Student: The target is a polymerase nucleotidyl transferase domain-containing protein from Gammaproteobacteria.

Target sequence: MSPTDAIRGKEGEVRRLIEAYGFIEPRLFGSAARGDDHEGSDLDLLATIPPALIGKISLFDIAELEDELQAMVGVPVDFHVCNNMPEHLRQSIEREMVTL

Starting minibinder sequence: SVEEFTKEDIEWLAQKAIDAAKELFKLLSGVSSKEKKEEVTKAFIKLFKKMIAKDIKLFLREKKKMMQ

In silico complex, binder last:
Amino acid sequence: MSPTDAIRGKEGEVRRLIEAYGFIEPRLFGSAARGDDHEGSDLDLLATIPPALIGKISLFDIAELEDELQAMVGVPVDFHVCNNMPEHLRQSIEREMVTL
Amino acid sequence: SVEEFTKEDIEWLAQKAIDAAKELFKLLSGVSSKEKKEEVTKAFIKLFKKMIAKDIKLFLREKKKMMQ
Repeated sequence: MSPTDAIRGKEGEVRRLIEAYGFIEPRLFGSAARGDDHEGSDLDLLATIPPALIGKISLFDIAELEDELQAMVGVPVDFHVCNNMPEHLRQSIEREMVTL
Repeated sequence: SVEEFTKEDIEWLAQKAIDAAKELFKLLSGVSSKEKKEEVTKAFIKLFKKMIAKDIKLFLREKKKMMQ
């Protein structure tokens, strides 16, 4: 099952789960966003920690969120945090990203 | 060939390591047992390594796209 197929019809649930941890602006990027994903591709997700929660979302929280997302969609999930991302990396992702 | 990190890339990863160290020290401050400290440290390091590996994978993938 490709990441595109795995998230189809679950976009709202994915968004709400990410937001339940306190993140804002959840986004899809990578091969699934471009439409060139395949079986074995990861689902690449990105979100932002709002200023009020900086320092309050732990690495254990992020690991738990990633595990829950993976269980929900049924394919490997790579969850990334946007804060302080180098400009060139952020711009590259922004050219292809899809808001959830 | 070796992928080229900019100063901004190095600072991003270095800041992640600094933030992780601060988080770990905070977690361990609430733990009195040597055995529990070791357990928490092992679990935390495993997750930090996974996070950094994902960041490096993403960086290399995006850098490769820019070179094409």

Tutor: All structures and binding outcomes here are computer predictions, not measurements.

Student: What does K to H at position 57 of the binder do?

Tutor: Predicted binding is essentially unchanged. K57, in the binder's second helix, forms salt bridges with the target's D42 and D78. The shorter, mostly neutral histidine finds no lasting partner, so those bridges seem dispensable. The starting design remains the current lead.

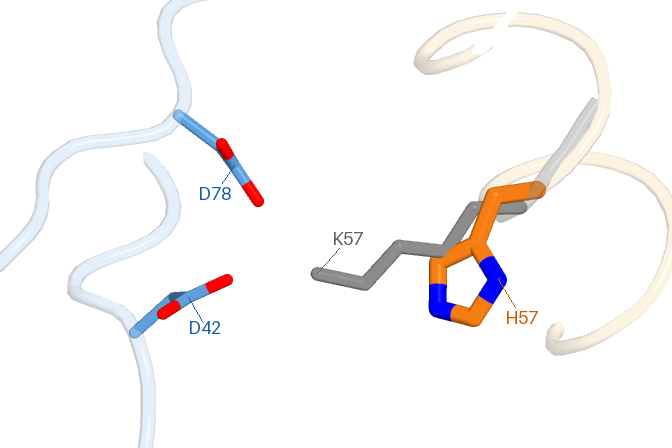
K to H at position 57, with the old side chain gray, the new one orange, and target residues D42 and D78 blue. In every panel, a dashed line is a polar contact in that particular model; only those that persist from model to model count as bonds in the text.

Student: How about D to F at position 9, with L to A at position 58?

Tutor: The pair is computed to be neutral and is not kept. In the first helix, F9 trades aspartate's hydrogen bond to target H88 for contact with target P86. In the second, alanine gives up nearly all of leucine's packing against the target's F29, H80, L89 and I93. Binder F5 newly meets H88 and L89, so gains may offset losses.

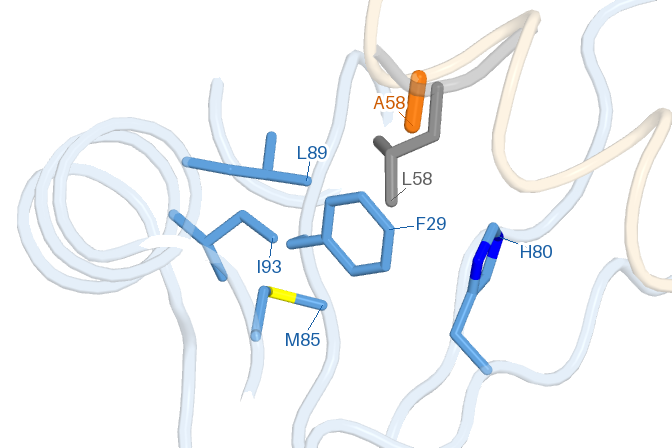
L to A at position 58, with target F29, H80, M85, L89 and I93.

Student: And L to V at position 47?

Tutor: Expected affinity holds steady, and the current lead stays. Though smaller, valine reaches the same hydrophobic target patch from the second helix: L59, F60 and A63.

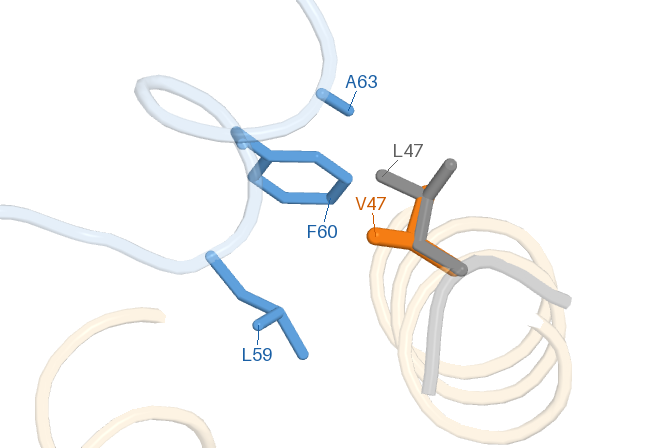
L to V at position 47, beside target L59, F60 and A63.

Student: What about E to T at position 23, plus K to M at position 54?

Tutor: This variant is an equivalent predicted binder and is set aside. T23, in the first helix, stays against target S58 but loses a hydrogen bond to the target's L59 backbone. M54, in the second, still lies against target D78 but cannot make lysine's salt bridge to target E66 or its hydrogen bond to the F79 backbone. New contacts from binder A20 and V40 to the hydrophobic patch may compensate.

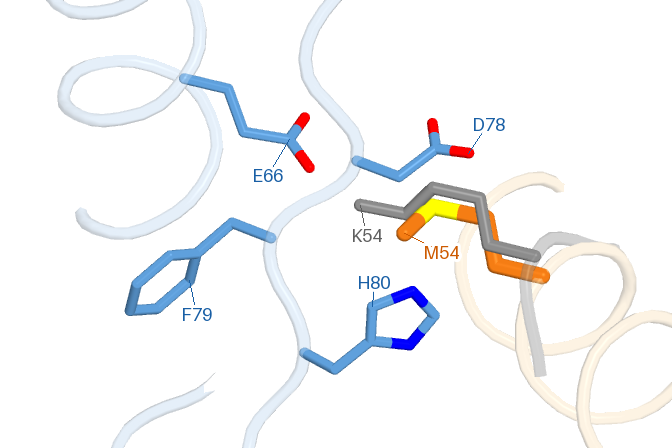
K to M at position 54, with target E66, D78, F79 and H80.

Student: Suppose E to I at position 62 comes with K to Y at position 65?

Tutor: Predicted binding is level with the current lead, so neither is adopted. Near the second helix's end, I62 keeps contact with target L89 but loses the hydrogen bond to target S92. Y65 rests against target R34 and gives up a salt bridge to target E96. Two like-charge pairings also disappear, binder E62 with E96 and binder K65 with R34, perhaps balancing the lost bonds.

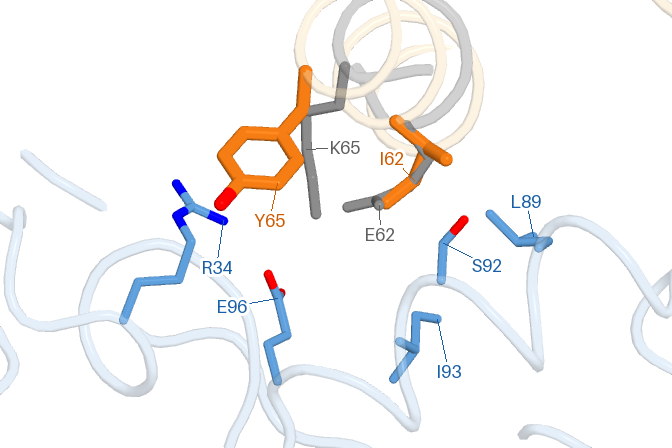
E to I at position 62 and K to Y at position 65, with target R34, L89, S92 and E96.

Student: What happens with E to Y at position 8?

Tutor: No real change in affinity is expected, so E8 stays. This first-helix glutamate lies against target P86 and hydrogen-bonds to the target's E87 backbone. Tyrosine only grazes P86, suggesting those contacts are not essential.

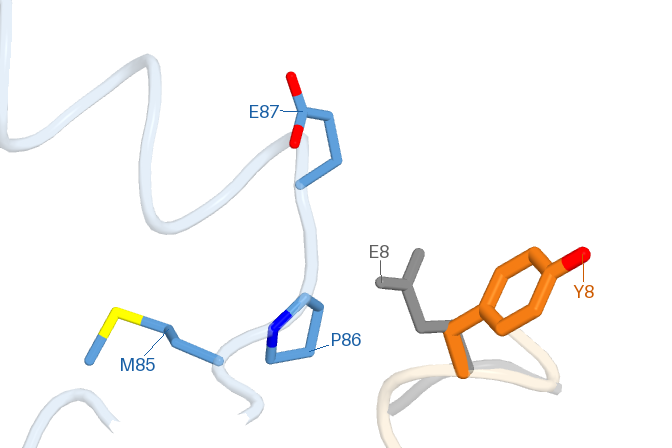
E to Y at position 8, near target M85, P86 and E87.

Student: And E to Y at position 8 together with D to L at position 55?

Tutor: Predicted binding is far weaker, and the pair is dropped. The variant has no reliable placement on the target, so its contacts cannot be read. Since Y8 alone is tolerated, suspicion falls on L55 or the combination. The original D55, in the second helix, only brushes target H80, which does not explain so large a loss.

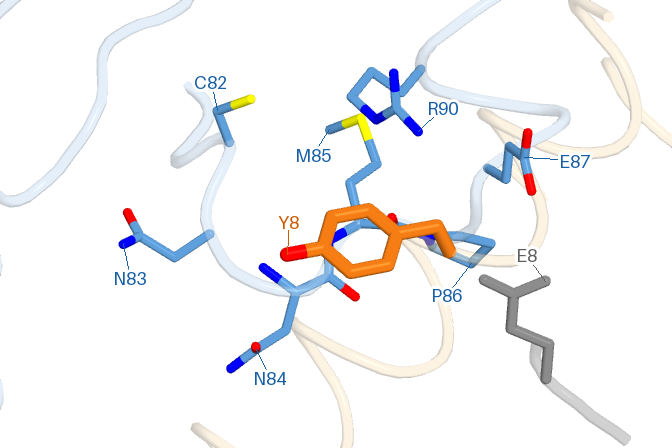
E to Y at position 8, with the variant laid onto the current lead's pose beside target residues including N84, P86 and E87.

Student: What does E to T at position 62 do alone?

Tutor: It is computed to make little difference and is not retained. Threonine keeps the contact with target L89, while losing both the hydrogen bond to target S92 and the likely repulsion from target E96.

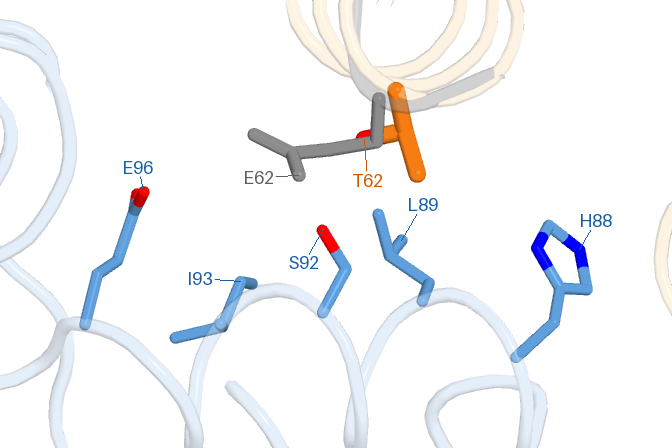
E to T at position 62, with target H88, L89, S92, I93 and E96.

Student: How about K to V at position 54, with E to S at position 62?

Tutor: That variant is a much poorer predicted binder, so the current lead stands. V54 touches target D78 but loses the bonds to target E66 and F79, and S62 only skims the target's H88, L89 and S92. Earlier variants lose the same bonds without penalty, using methionine at 54 or isoleucine or threonine at 62. Smaller side chains at both sites may remove too much at once, though neither mutation is isolated.

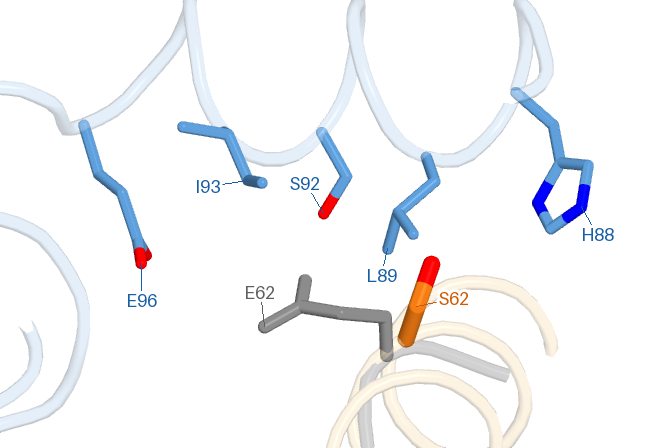
E to S at position 62, with target H88, L89, S92, I93 and E96.

Student: And A to L at position 43?

Tutor: Predicted binding hardly moves, and A43 stays. Either second-helix side chain touches target F60, and the extra bulk finds no new partner.

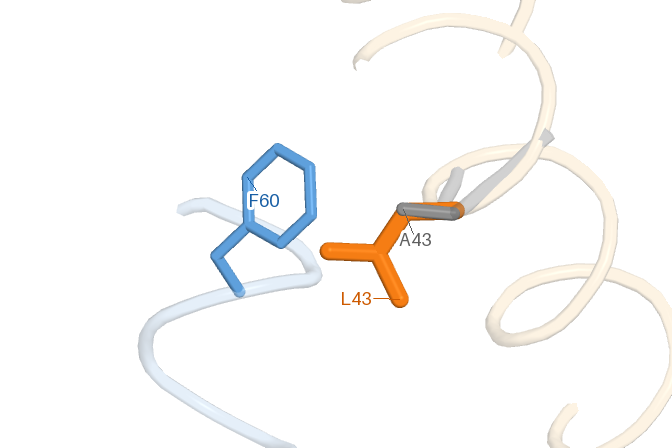
A to L at position 43, beside target F60.

Student: What about E to F at position 23, plus A to W at position 43?

Tutor: Together they are expected to reduce affinity, and are left behind. Both rings reach target F60, and F23 keeps contact with target S58, but the hydrogen bond to the target's L59 backbone goes. The T23 variant tolerates that loss, so crowding around F60 is a plausible cause.

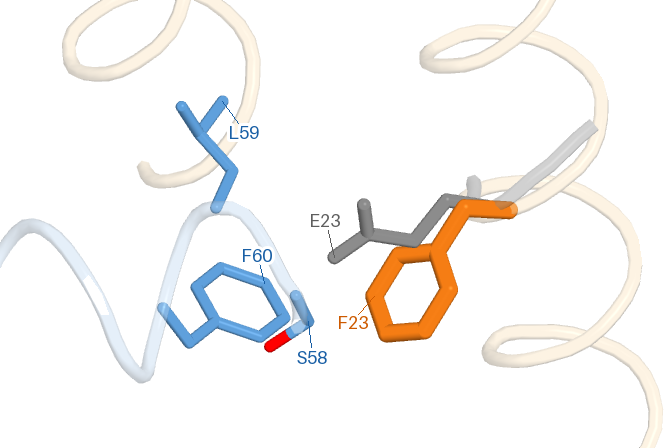
E to F at position 23, with target S58, L59 and F60.

Student: What comes of L to M at position 47?

Tutor: It is computed to be unfavorable, so L47 stays. Methionine meets target L59 and F60 but misses A63, and binder A43 loses contact with F60. Leucine and valine both reach all three, so a compact, branched side chain may fit better.

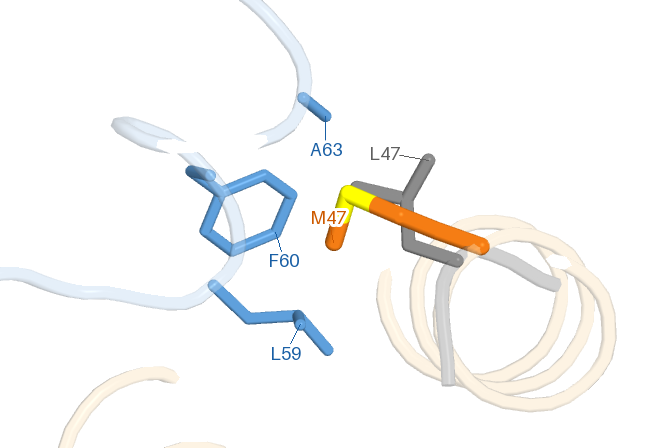
L to M at position 47, with target L59, F60 and A63.

Student: And F to Y at position 44?

Tutor: This mutation is predicted to strengthen binding, and the variant becomes the current lead. Both rings sit against target L59 and F60 from the second helix, and farther along, binder M66 gains contact with target H88. The added hydroxyl shows no hydrogen bond to the target, so the local contacts leave the gain unexplained.

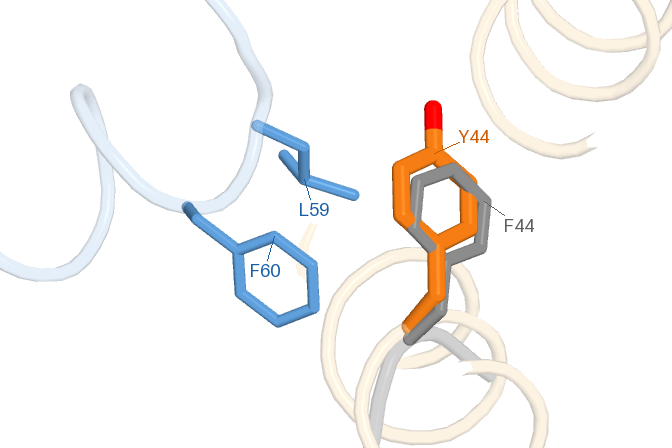
F to Y at position 44, beside target L59 and F60.

Student: What does G to K at position 30 do on that background?

Tutor: Expected affinity is similar, and G30 stays. Neither residue engages the target consistently from this first-helix site.

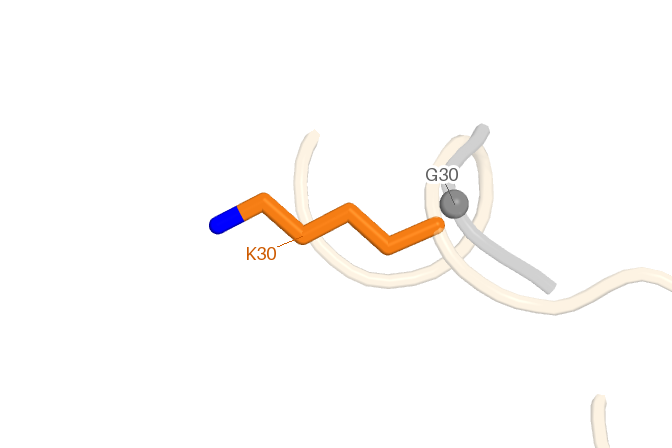
G to K at position 30, with no target residue near enough to draw.

Student: How about W to N at position 12, with L to I at position 27?

Tutor: Predicted binding is stronger, so both first-helix mutations join Y44 in the current lead. W12 spreads over the target's N84, M85, P86 and L89. The small, polar N12 keeps P86 and hydrogen-bonds to the backbone of N84, as binder K16 now does too. I27 touches target F60, just as leucine does. Polar partners may suit the target loop's available backbone, but the credit belongs to the pair.

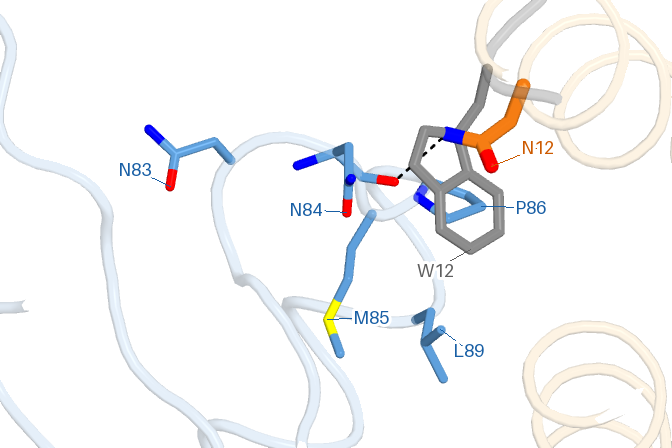
W to N at position 12, with target N83, N84, M85, P86 and L89.

Student: And T to D at position 6, plus F to Y at position 59?

Tutor: The computed effect is negligible, and neither is kept. Binder position 6, in the first helix, only brushes target H88 either way. Y59, in the second, preserves the ring's contacts with target P86 and L89. Binder K57 loses its bridge to target D78 at no apparent cost.

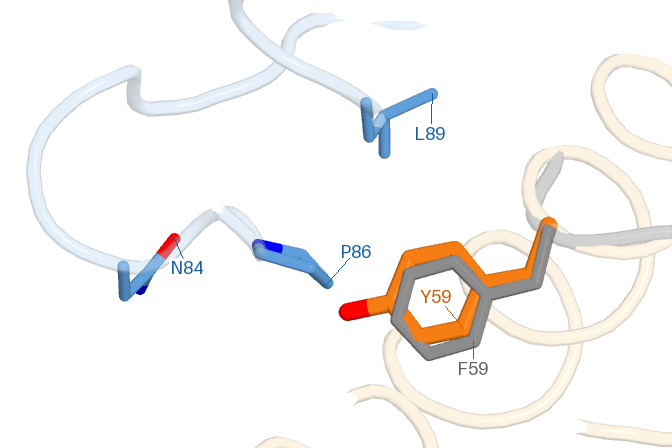
F to Y at position 59, with target N84, P86 and L89.

Student: What happens with Y to T at position 44?

Tutor: It is predicted to weaken binding greatly, so Y44 stays. Threonine scarcely reaches target L59 and F60, and binder V40 loses F60 too. Phenylalanine and tyrosine both cover this patch, which suggests it needs a large ring here.

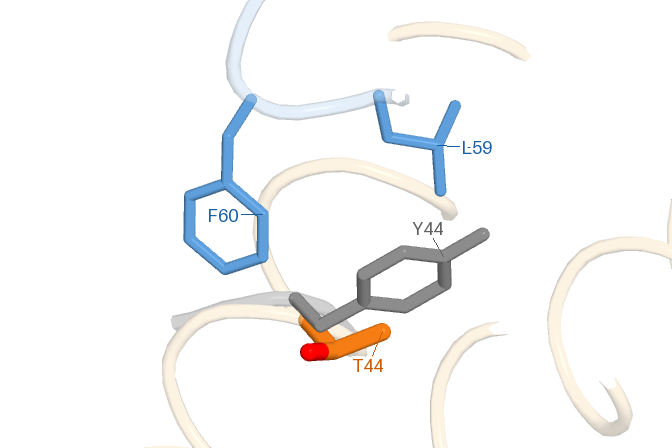
Y to T at position 44, beside target L59 and F60.

Student: What about A to E at position 43?

Tutor: The variant is a comparable predicted binder and is not taken up. Glutamate touches target F60 as alanine does, probably through its carbon stem, so this site seems to accept a charge.

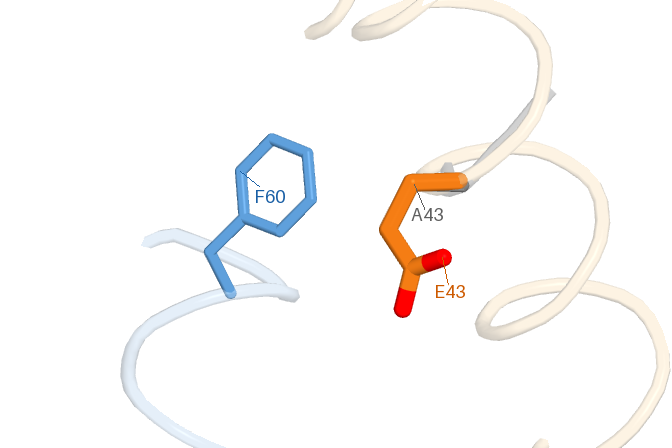
A to E at position 43, beside target F60.

Student: And D to F at position 9, by itself?

Tutor: It is expected to enhance affinity, and enters the current lead. Aspartate's hydrogen bond to target H88 goes, and F9 only grazes target P86. However, binder F5 now meets H88, and binder E8 bonds to its backbone, while binder K16 loses its hydrogen bond and binder F59 its packing. The benefit may therefore be indirect. The earlier neutral variant with F9 has a different background and also carries A58, either of which could mask a gain.

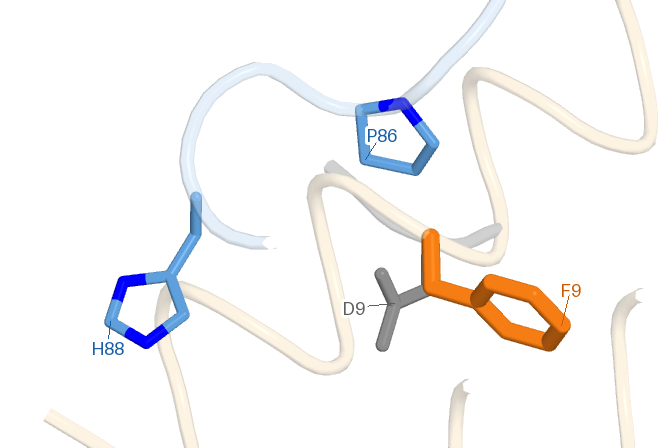
D to F at position 9, with target P86 and H88.

Student: Which design is best overall?

Tutor: The current lead, a far better predicted binder than the start. It carries F to Y at position 44, W to N at position 12, L to I at position 27 and D to F at position 9.

Its sequence: SVEEFTKEFIENLAQKAIDAAKELFKILSGVSSKEKKEEVTKAYIKLFKKMIAKDIKLFLREKKKMMQ

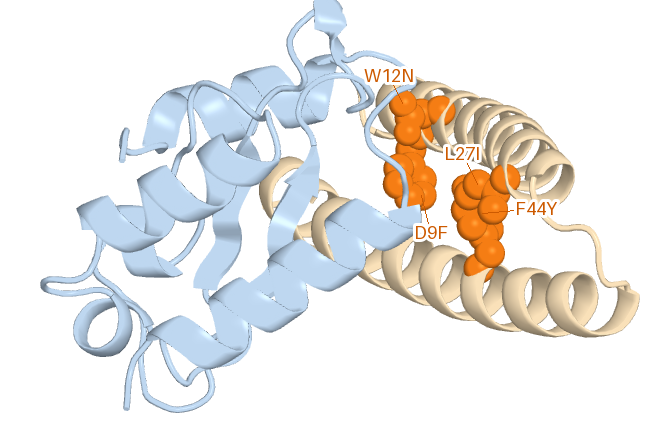
The whole final complex, with the target pale blue, the binder pale orange and side chains that differ from the start as orange spheres.

Student: So what does this target want from a binder?

Tutor: The predictions favor covering target L59 and F60 with an aromatic ring at binder position 44, preferably tyrosine, and a branched hydrophobic residue at 47 that also reaches target A63. Along the target's N84 to H88, they favor phenylalanine at binder position 9 and asparagine at 12, the latter assessed only alongside isoleucine at 27. Binder K50, K54, K57 and R61 face acidic target residues, though some of their salt bridges appear expendable, while binder L58 and E62 lie against target L89.

The predictions argue against threonine at 44, methionine at 47, large rings at both 23 and 43, small side chains at both 54 and 62, and leucine at 55, at least when paired with tyrosine at 8.